Interviewer: The target is a phosphoglycerate mutase family protein from Magnoliopsida.

Target sequence: MDSGPDPSLYPLHRCKTIHVVRHAQGLHNVEGEKNYKAYLNPEYLDAPLTQLGWQQVNYLRKHVHASGLSKRVELVVTSPLLRTLQTAVGVFGGEGYTDGMNALPLMVANVGNSGREAISSRNSPPFIAVEDCREHFGVHPCDKRHNVSEYQFLFPAVDFSLIETDEDVLWKADVRETTEELAARGLKFLNWLWTRKEKEIAIVTHSGFLVHTLRAFGTDCHPLVKKEMDTRFANCELRSMVIVDRSMIGSDISTTNYPGKIPSGLDFPSDVGEEEAPNSI

Starting minibinder: MSRYIEQINEEEGKRFLEERGFKQIDEFQLEFMRALQYERDGKLIHLLIAKDGTAAVGHILSLVN

Predicted starting complex, target first:
Amino acid sequence: MDSGPDPSLYPLHRCKTIHVVRHAQGLHNVEGEKNYKAYLNPEYLDAPLTQLGWQQVNYLRKHVHASGLSKRVELVVTSPLLRTLQTAVGVFGGEGYTDGMNALPLMVANVGNSGREAISSRNSPPFIAVEDCREHFGVHPCDKRHNVSEYQFLFPAVDFSLIETDEDVLWKADVRETTEELAARGLKFLNWLWTRKEKEIAIVTHSGFLVHTLRAFGTDCHPLVKKEMDTRFANCELRSMVIVDRSMIGSDISTTNYPGKIPSGLDFPSDVGEEEAPNSI
Amino acid sequence: MSRYIEQINEEEGKRFLEERGFKQIDEFQLEFMRALQYERDGKLIHLLIAKDGTAAVGHILSLVN
């Protein structure tokens, strides 16, 4: 009956809505999910999407447009691997690209032997590639990226400026990133999101990254939420969630957890000092 | 801090929040639930609705940082 204190209220300006997508089916997924040793196949170096993967993209794109999400997303963040780049631009990219348009496309034609026409950047949010939301580093050829200069040619309207090296210096043939290292990188990525001004962000990433990054949200949530977090993403599955920066809890009067009470006023920085704001209910 | 309050169903959960001055501003569909996002005075909370119709007041996710 009494489950303890009421849940915390989170100030809106400390919240972001994120729309998280696991990339669509890549070539490596077809055999790798049947036999884990297939992920070691060097033919799967930075594997592109399959034709089924592109069908998954088309289906999700229809949902994103029909739900109005395409107009709400302010930024698309993608892992800099071919399969995530293709998924990101296919799901969230613009419609119809013709020669002679003044804007560079998000993707040139036939990337990854896809048979696809170029994807327009018009009426789409900015796209940025971020190393920190990549899959486990190392060992698996599918998890090694191409040079940034190659991606810049294939995805001319995607922003690669945050990636410091052309070559993939993070992937090592004989050392796989541990789950502990991946979780720390995931937290680094989430903290980077707080440096962004955008409040509604799409993130296109990988299954392993999501498993270990979502652990940062702890175990104090409702069992339904825990069930969602414990369930592996399907290829091209989208899940929406709200994240909150709790780094200032205790210095921020708007985070009070008192039953039946609503703190007055807006959330203020800790150096502003508390004041008796009118009750705005 | 991230506790939740069980509700009999969606209707009771909505009433609980609306009586306290919260207004629905968004809705999310997830694999095992719907989540209605509520707001009052710049603060957020959610109504989590299971497929069997039971509900809870709480949050979809929060980052401990």

Designer: The structures, and whether each change helps, harms or preserves binding, are computed rather than measured.

Interviewer: What is your verdict on the binder substitutions Glu31Lys, Leu44Met and Leu63Ile?

Designer: Favourable; predicted binding goes up, and all three are kept. Loop residue Glu31 sits near the target's like-charged Glu237, whereas lysine forms a salt bridge with it, despite nearing Arg239. In the strands, Met44 adds packing on target Tyr10, and Ile63 extends a hydrophobic contact with target Leu190 and Phe217 to Trp194 and Ile243. Any of these could contribute.

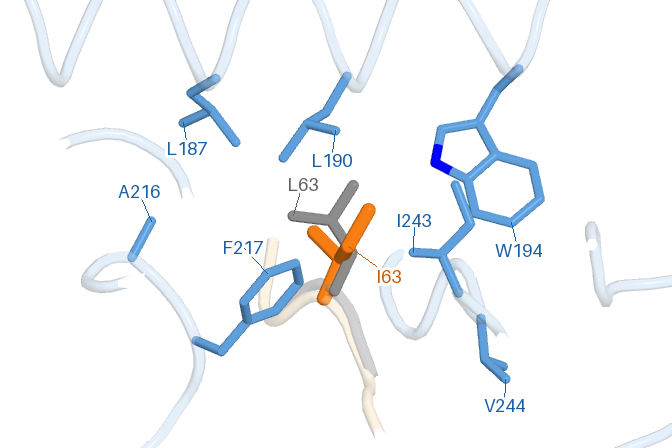
Leu63Ile near target Leu190, Trp194 and Phe217, with the old side chain gray, the new orange and target residues blue. Only one of the repeated predictions is pictured each time, with dashes for its possible hydrogen bonds; the text goes by what most predictions agree on, which may be fewer bonds.

Interviewer: Would Phe28Leu, Arg40Glu, Ile45Tyr and Ile63Tyr be a step backward from there?

Designer: Yes, predicted binding worsens sharply, and they are dropped. No reliable placement emerges, so the new contacts are unknown. Phe28 normally rests on target Thr17 and Val242, Arg40 on Pro263, and Ile45 on Pro7, Leu9 and Ile262. Bulky tyrosines may not fit where the isoleucines do.

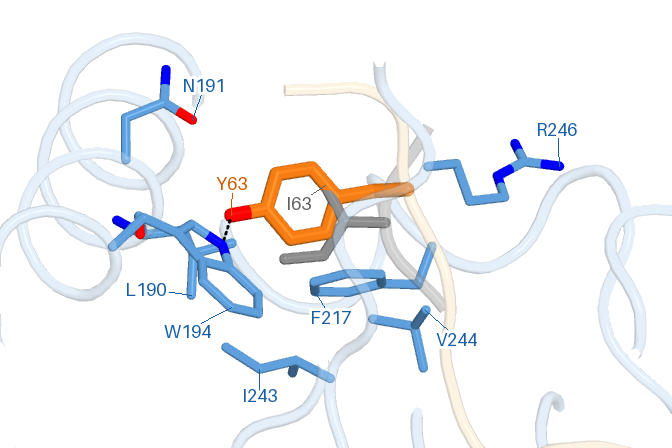
Ile63Tyr near target Leu190, Trp194 and Phe217.

Interviewer: Do Arg3Lys and Met33Phe raise, lower or preserve binding?

Designer: They lower it in the prediction and are set aside. Arg3 has a salt bridge with target Asp220, while Lys3 finds no lasting partner. Phe33 keeps methionine's contacts with target Leu224 and Val225 and adds Glu228, but the binder shifts and its Arg20 loses target Pro263.

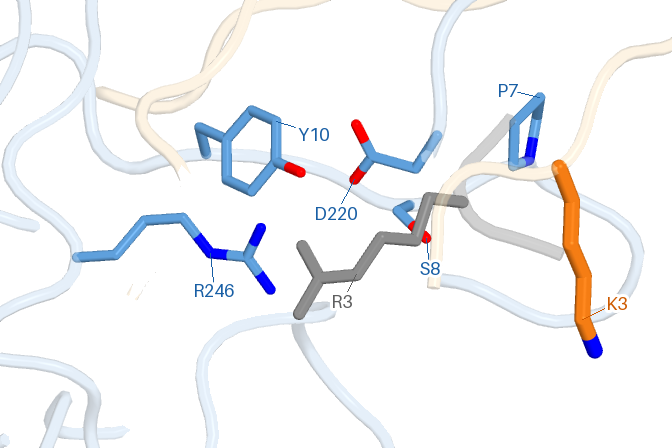
Arg3Lys near target Asp220 and Arg246.

Interviewer: What does Arg3Lys with Ile8Lys do to the interaction?

Designer: It tightens the modelled interaction, giving a new best design so far. Lys3 touches target Asp220 without the salt bridge and no longer lies close to positive Arg246. Position 8 has no consistent target contact either way, so the contacts don't readily explain the gain. Since Lys3 is acceptable here, Phe33 becomes the likelier culprit in the previous candidate.

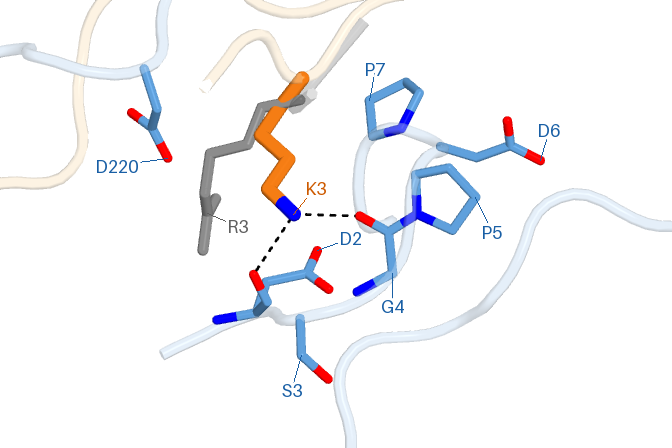
Arg3Lys near target Pro5, Asp6, Pro7 and Asp220.

Interviewer: Would Lys3Leu, Asp26Tyr, Lys43Met and His59Tyr damage the interface?

Designer: Yes, predicted binding suffers badly, and none stays. Tyr26 hydrogen-bonds to target Glu200 but gives up aspartate's salt bridge with Arg72, a plausible cost. Leu3 leaves target Asp220. Met43 adds packing on target Pro11, and Tyr59 keeps the hydrogen bond to Ser8's backbone while adding one to Tyr10's. Extra contacts do not guarantee a better candidate.

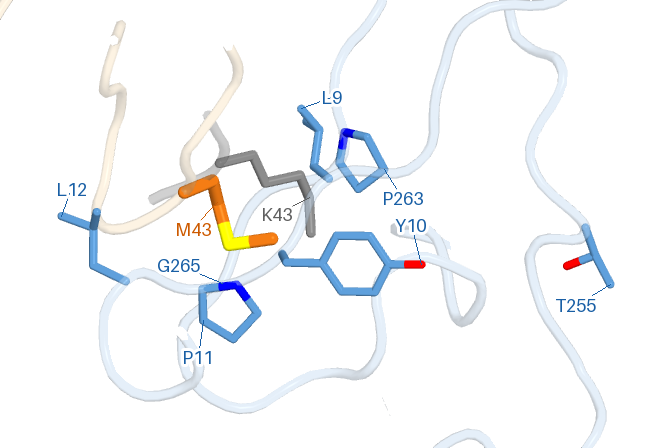
Lys43Met near target Leu9, Tyr10 and Pro11.

Interviewer: What would you expect from Gln37Val, Gly42Asp, Leu61Tyr and Asn65Ile?

Designer: Probably no change in binding, so the best design so far stands. Asp42 keeps glycine's backbone pairing with target Leu12 and adds hydrogen bonds to His13. Tyr61 trades target Ile243 for Phe217, Ile65 settles on Asn191, and position 37 stays marginal. Binder Phe28 loses target Val242, so gains and losses may cancel.

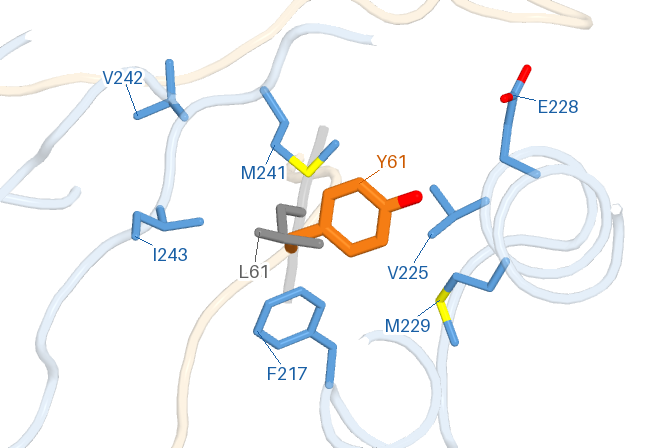
Leu61Tyr near target Phe217, Met229 and Met241.

Interviewer: How do you judge Tyr4Leu, Phe28Met, Glu39Ala and Gly58Phe?

Designer: Very unfavourable; predicted binding falls, no dependable pose remains, and they are discarded. They remove the Tyr4 ring from target Cys221, His222 and Pro223, the Phe28 ring from Thr17, Ser240 and Val242, and the Glu39 side chain from Leu12. Phenylalanine might also crowd the loop at position 58.

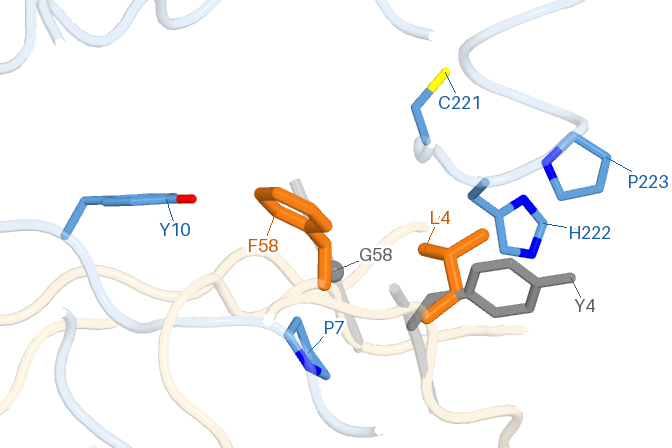
Tyr4Leu and Gly58Phe laid onto the earlier design's pose, near target Pro7, His222 and Pro223.

Interviewer: Would Ile60Leu with Leu61Phe set the binder back?

Designer: No, the prediction is more like standing still, and neither is adopted. Leu60 swaps packing on target Met241 and Val242 for backbone pairing with Val242. Phe61 leaves target Met229 and Met241 for Tyr10 and the strand from Val242 to Val244. This stretch seems to accept different hydrophobic arrangements.

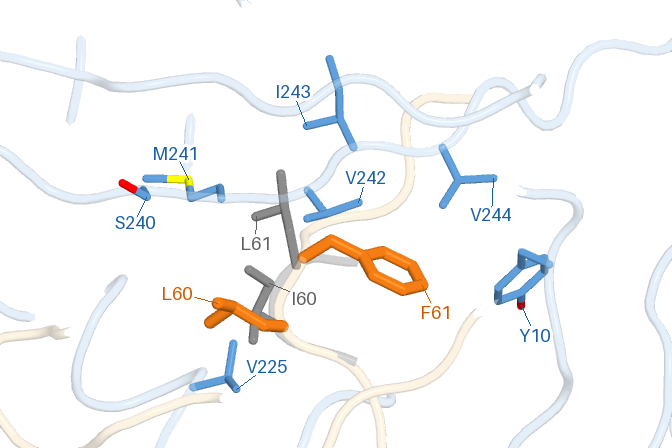
Ile60Leu and Leu61Phe near target Tyr10, Met241 and Val242.

Interviewer: Which way do Ile5Val, Phe32Asp, His59Leu and Ile63Arg move binding?

Designer: They lower predicted binding greatly and are rejected. Asp32 loses phenylalanine's packing and puts negative charge beside target Glu228. Leu59 cannot make histidine's hydrogen bond to target Ser8. Ile63, modelled at this stage against target Arg246, becomes an arginine that only grazes the surface. Val5 keeps target Pro7, but the whole binder shifts.

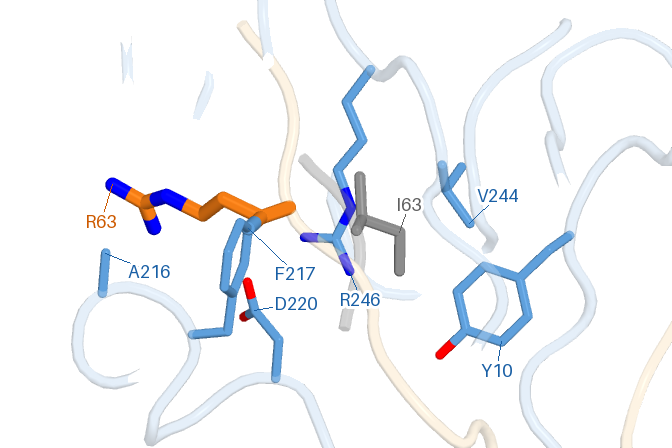
Ile63Arg near target Phe217, Asp220 and Arg246.

Interviewer: Say what Phe32Asn, Gln37Val, Lys43Asp and Ser62Thr do to the interaction.

Designer: They tighten it greatly in the prediction, and all four join the best design so far. Asn32 keeps the backbone hydrogen bond to target Glu228 and adds a bond to Thr231, without aspartate's charge. Asp43 retains target Leu9 and hydrogen-bonds to Tyr258. Ser62 hardly engages, whereas Thr62 packs on target Ala216 and Phe217, bonds to Ala216's backbone, and pairs with Val242 and Val244.

Threonine's branched side chain suits strands, which may help, though no substitution is isolated. Val37 has no regular target contact, and binder Lys31 actually loses its salt bridge with target Glu237.

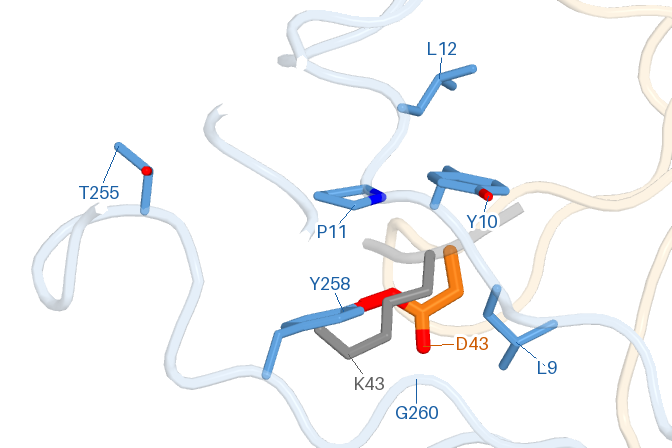
Lys43Asp near target Leu9, Tyr10 and Tyr258.

Interviewer: Do Ala56Leu and His59Met harm the interface?

Designer: Yes, binding likely suffers, so both are left out. Leu56 reaches beyond target His222 to Leu224, but Met59 keeps only the packing on Tyr10 and loses the bond to Ser8. Binder Tyr4 also loses target Pro223, perhaps nudged by the larger leucine.

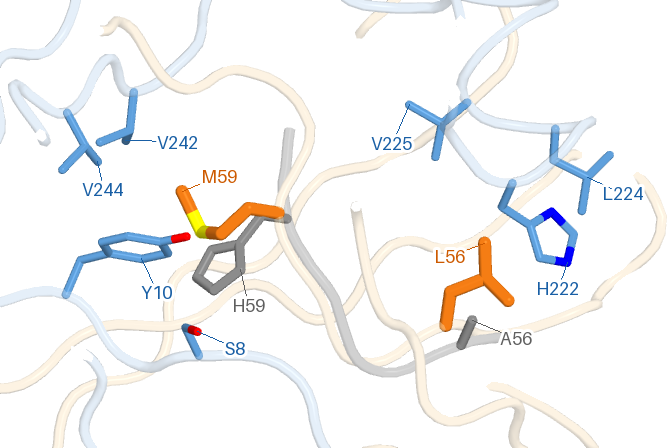
Ala56Leu and His59Met near target Ser8, Tyr10, His222 and Leu224.

Interviewer: What should Lys3Gly, Tyr4His and Ala50Arg do to binding strength?

Designer: Probably weaken it severely; they are not kept. Position 3 is peripheral before and after. His4 holds target His222 and Pro223 but loses Cys221. Arg50 stays on target Leu224 and hydrogen-bonds to His222, while binder Glu6 loses its own bond to that histidine. The long arginine may be displacing a useful partner.

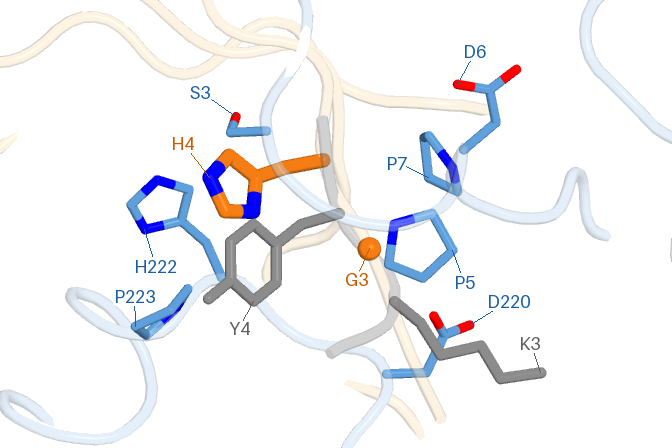
Lys3Gly and Tyr4His near target Pro5, His222 and Pro223.

Interviewer: What verdict would you give Glu19Arg, His46Phe and His59Leu?

Designer: Strongly unfavourable; predicted binding goes down, and the best design so far is unchanged. In the binder's helix, Arg19 gains a salt bridge with target Asp267 but loses backbone pairing there and packing on Leu266. Phe46 rests on target Val242 as histidine does. Leu59 again forfeits the bond to target Ser8.

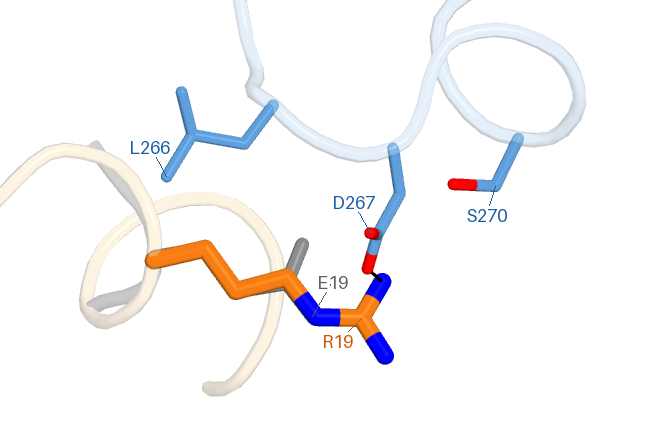
Glu19Arg near target Leu266 and Asp267.

Interviewer: Are Phe28Leu, Ile45Lys, Leu48Met and His59Tyr a step backward?

Designer: Yes, a large one in the prediction, with no trustworthy pose, so they are dropped. Lysine brings charge to a position facing hydrophobic target Pro7, Leu9 and Ile262. Met48 replaces a leucine lying on target His222 and Val225. Phe28 and His59 are also gone, and each candidate lacking either has fared worse, although always with other substitutions.

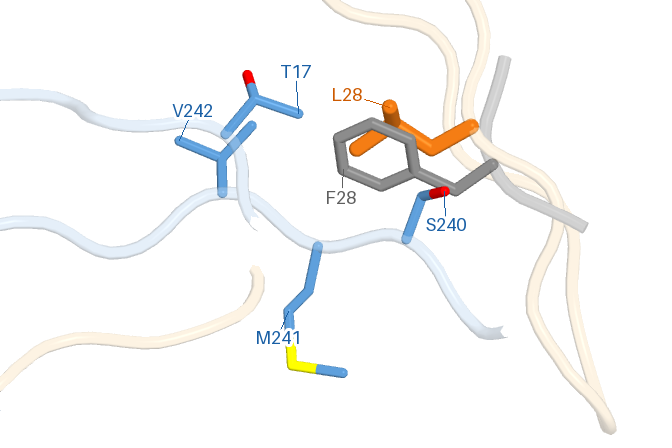
Phe28Leu near target Thr17, Ser240, Met241 and Val242.

Interviewer: Indicate whether Gly21Asn and Ile63Leu raise, lower or preserve binding.

Designer: They preserve predicted binding and are not carried forward. Position 21 goes from brushing target Pro269 to no stable contact. Leu63 takes up target Leu190, Trp194 and Phe217, where Ile63 in the best design so far packs on Arg246. Either aliphatic side chain seems acceptable.

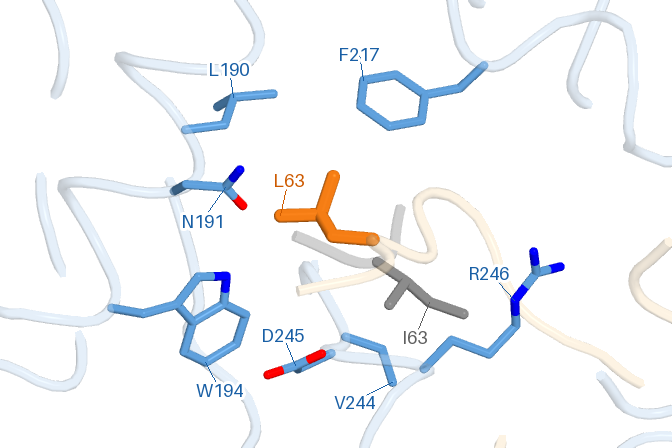
Ile63Leu near target Leu190, Trp194, Phe217 and Arg246.

Interviewer: How do Leu30Phe and Met44Arg affect the interaction?

Designer: They loosen the modelled interaction considerably and are discarded. Phe30 keeps target Glu228 and Arg239 and adds Ser240. Arg44, however, loses methionine's backbone pairing with target Tyr10 and its packing on Leu12, and the binder shifts. A charged side chain probably suits that hydrophobic spot poorly.

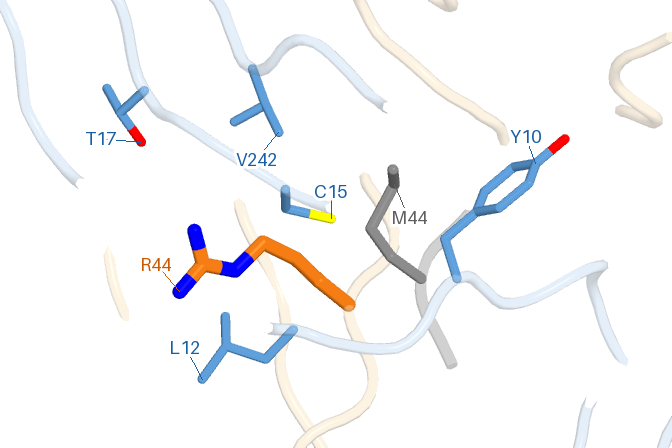
Met44Arg near target Tyr10, Leu12 and Cys15.

Interviewer: Would Asn32Pro, Ile60Leu and Ile63Lys damage the interface?

Designer: Yes, predicted binding suffers heavily, and they are rejected. Pro32, lacking both a backbone NH and a polar side chain, loses the hydrogen bonds to target Glu228 and Thr231. Leu60 loses target Met229 and the pairing with Val242, though it appears in an earlier neutral candidate. Lys63 forms a salt bridge with target Asp245 but carries charge up against Trp194 and Phe217, which may be costly.

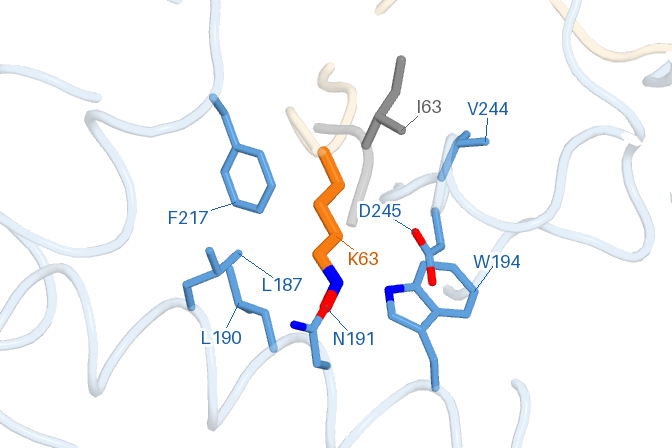
Ile63Lys near target Trp194, Phe217 and Asp245.

Interviewer: Which design comes out best overall?

Designer: The one combining Arg3Lys, Ile8Lys, Glu31Lys, Phe32Asn, Gln37Val, Lys43Asp, Leu44Met, Ser62Thr and Leu63Ile. It is predicted to bind far better than the start, with a confidently modelled interface.

Final sequence: MSKYIEQKNEEEGKRFLEERGFKQIDEFQLKNMRALVYERDGDMIHLLIAKDGTAAVGHILTIVN

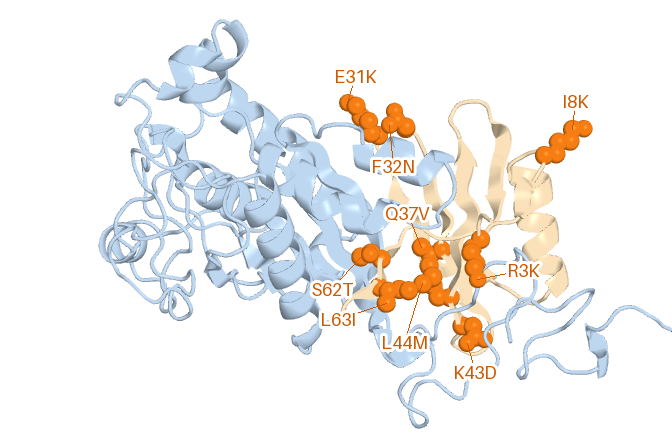
The final complex, with the target pale blue, the binder pale orange and side chains that differ from the start as orange spheres.

Interviewer: What does this target want from a binder?

Designer: The predictions favour backbone pairing supported by hydrophobic packing. Binder positions 42 and 44 pair with target Leu12 and Tyr10, while 60, 62 and 64 pair along Val242 to Arg246. Around these, they favour Phe28 over target Val242, nonpolar Met44 and Ile45 against the N-terminal loop, Tyr4 on His222 and Pro223, and Val64 on Leu190 and Trp194. Position 63 accepts leucine or isoleucine, and 61 tolerates aromatics.

The favoured polar residues have specific target partners: Asp26 with Arg72, Asn32 with Thr231, Asp43 with Tyr258, His59 with Ser8 and Thr62 with Ala216.

The predictions argue against replacing Phe28 or His59, positive charge at 44, 45 or 63, aspartate or proline at 32, and enlarging the alanines at 50 and 56. These preferences are inferred from grouped substitutions, and a new salt bridge alone is no assurance of better predicted binding.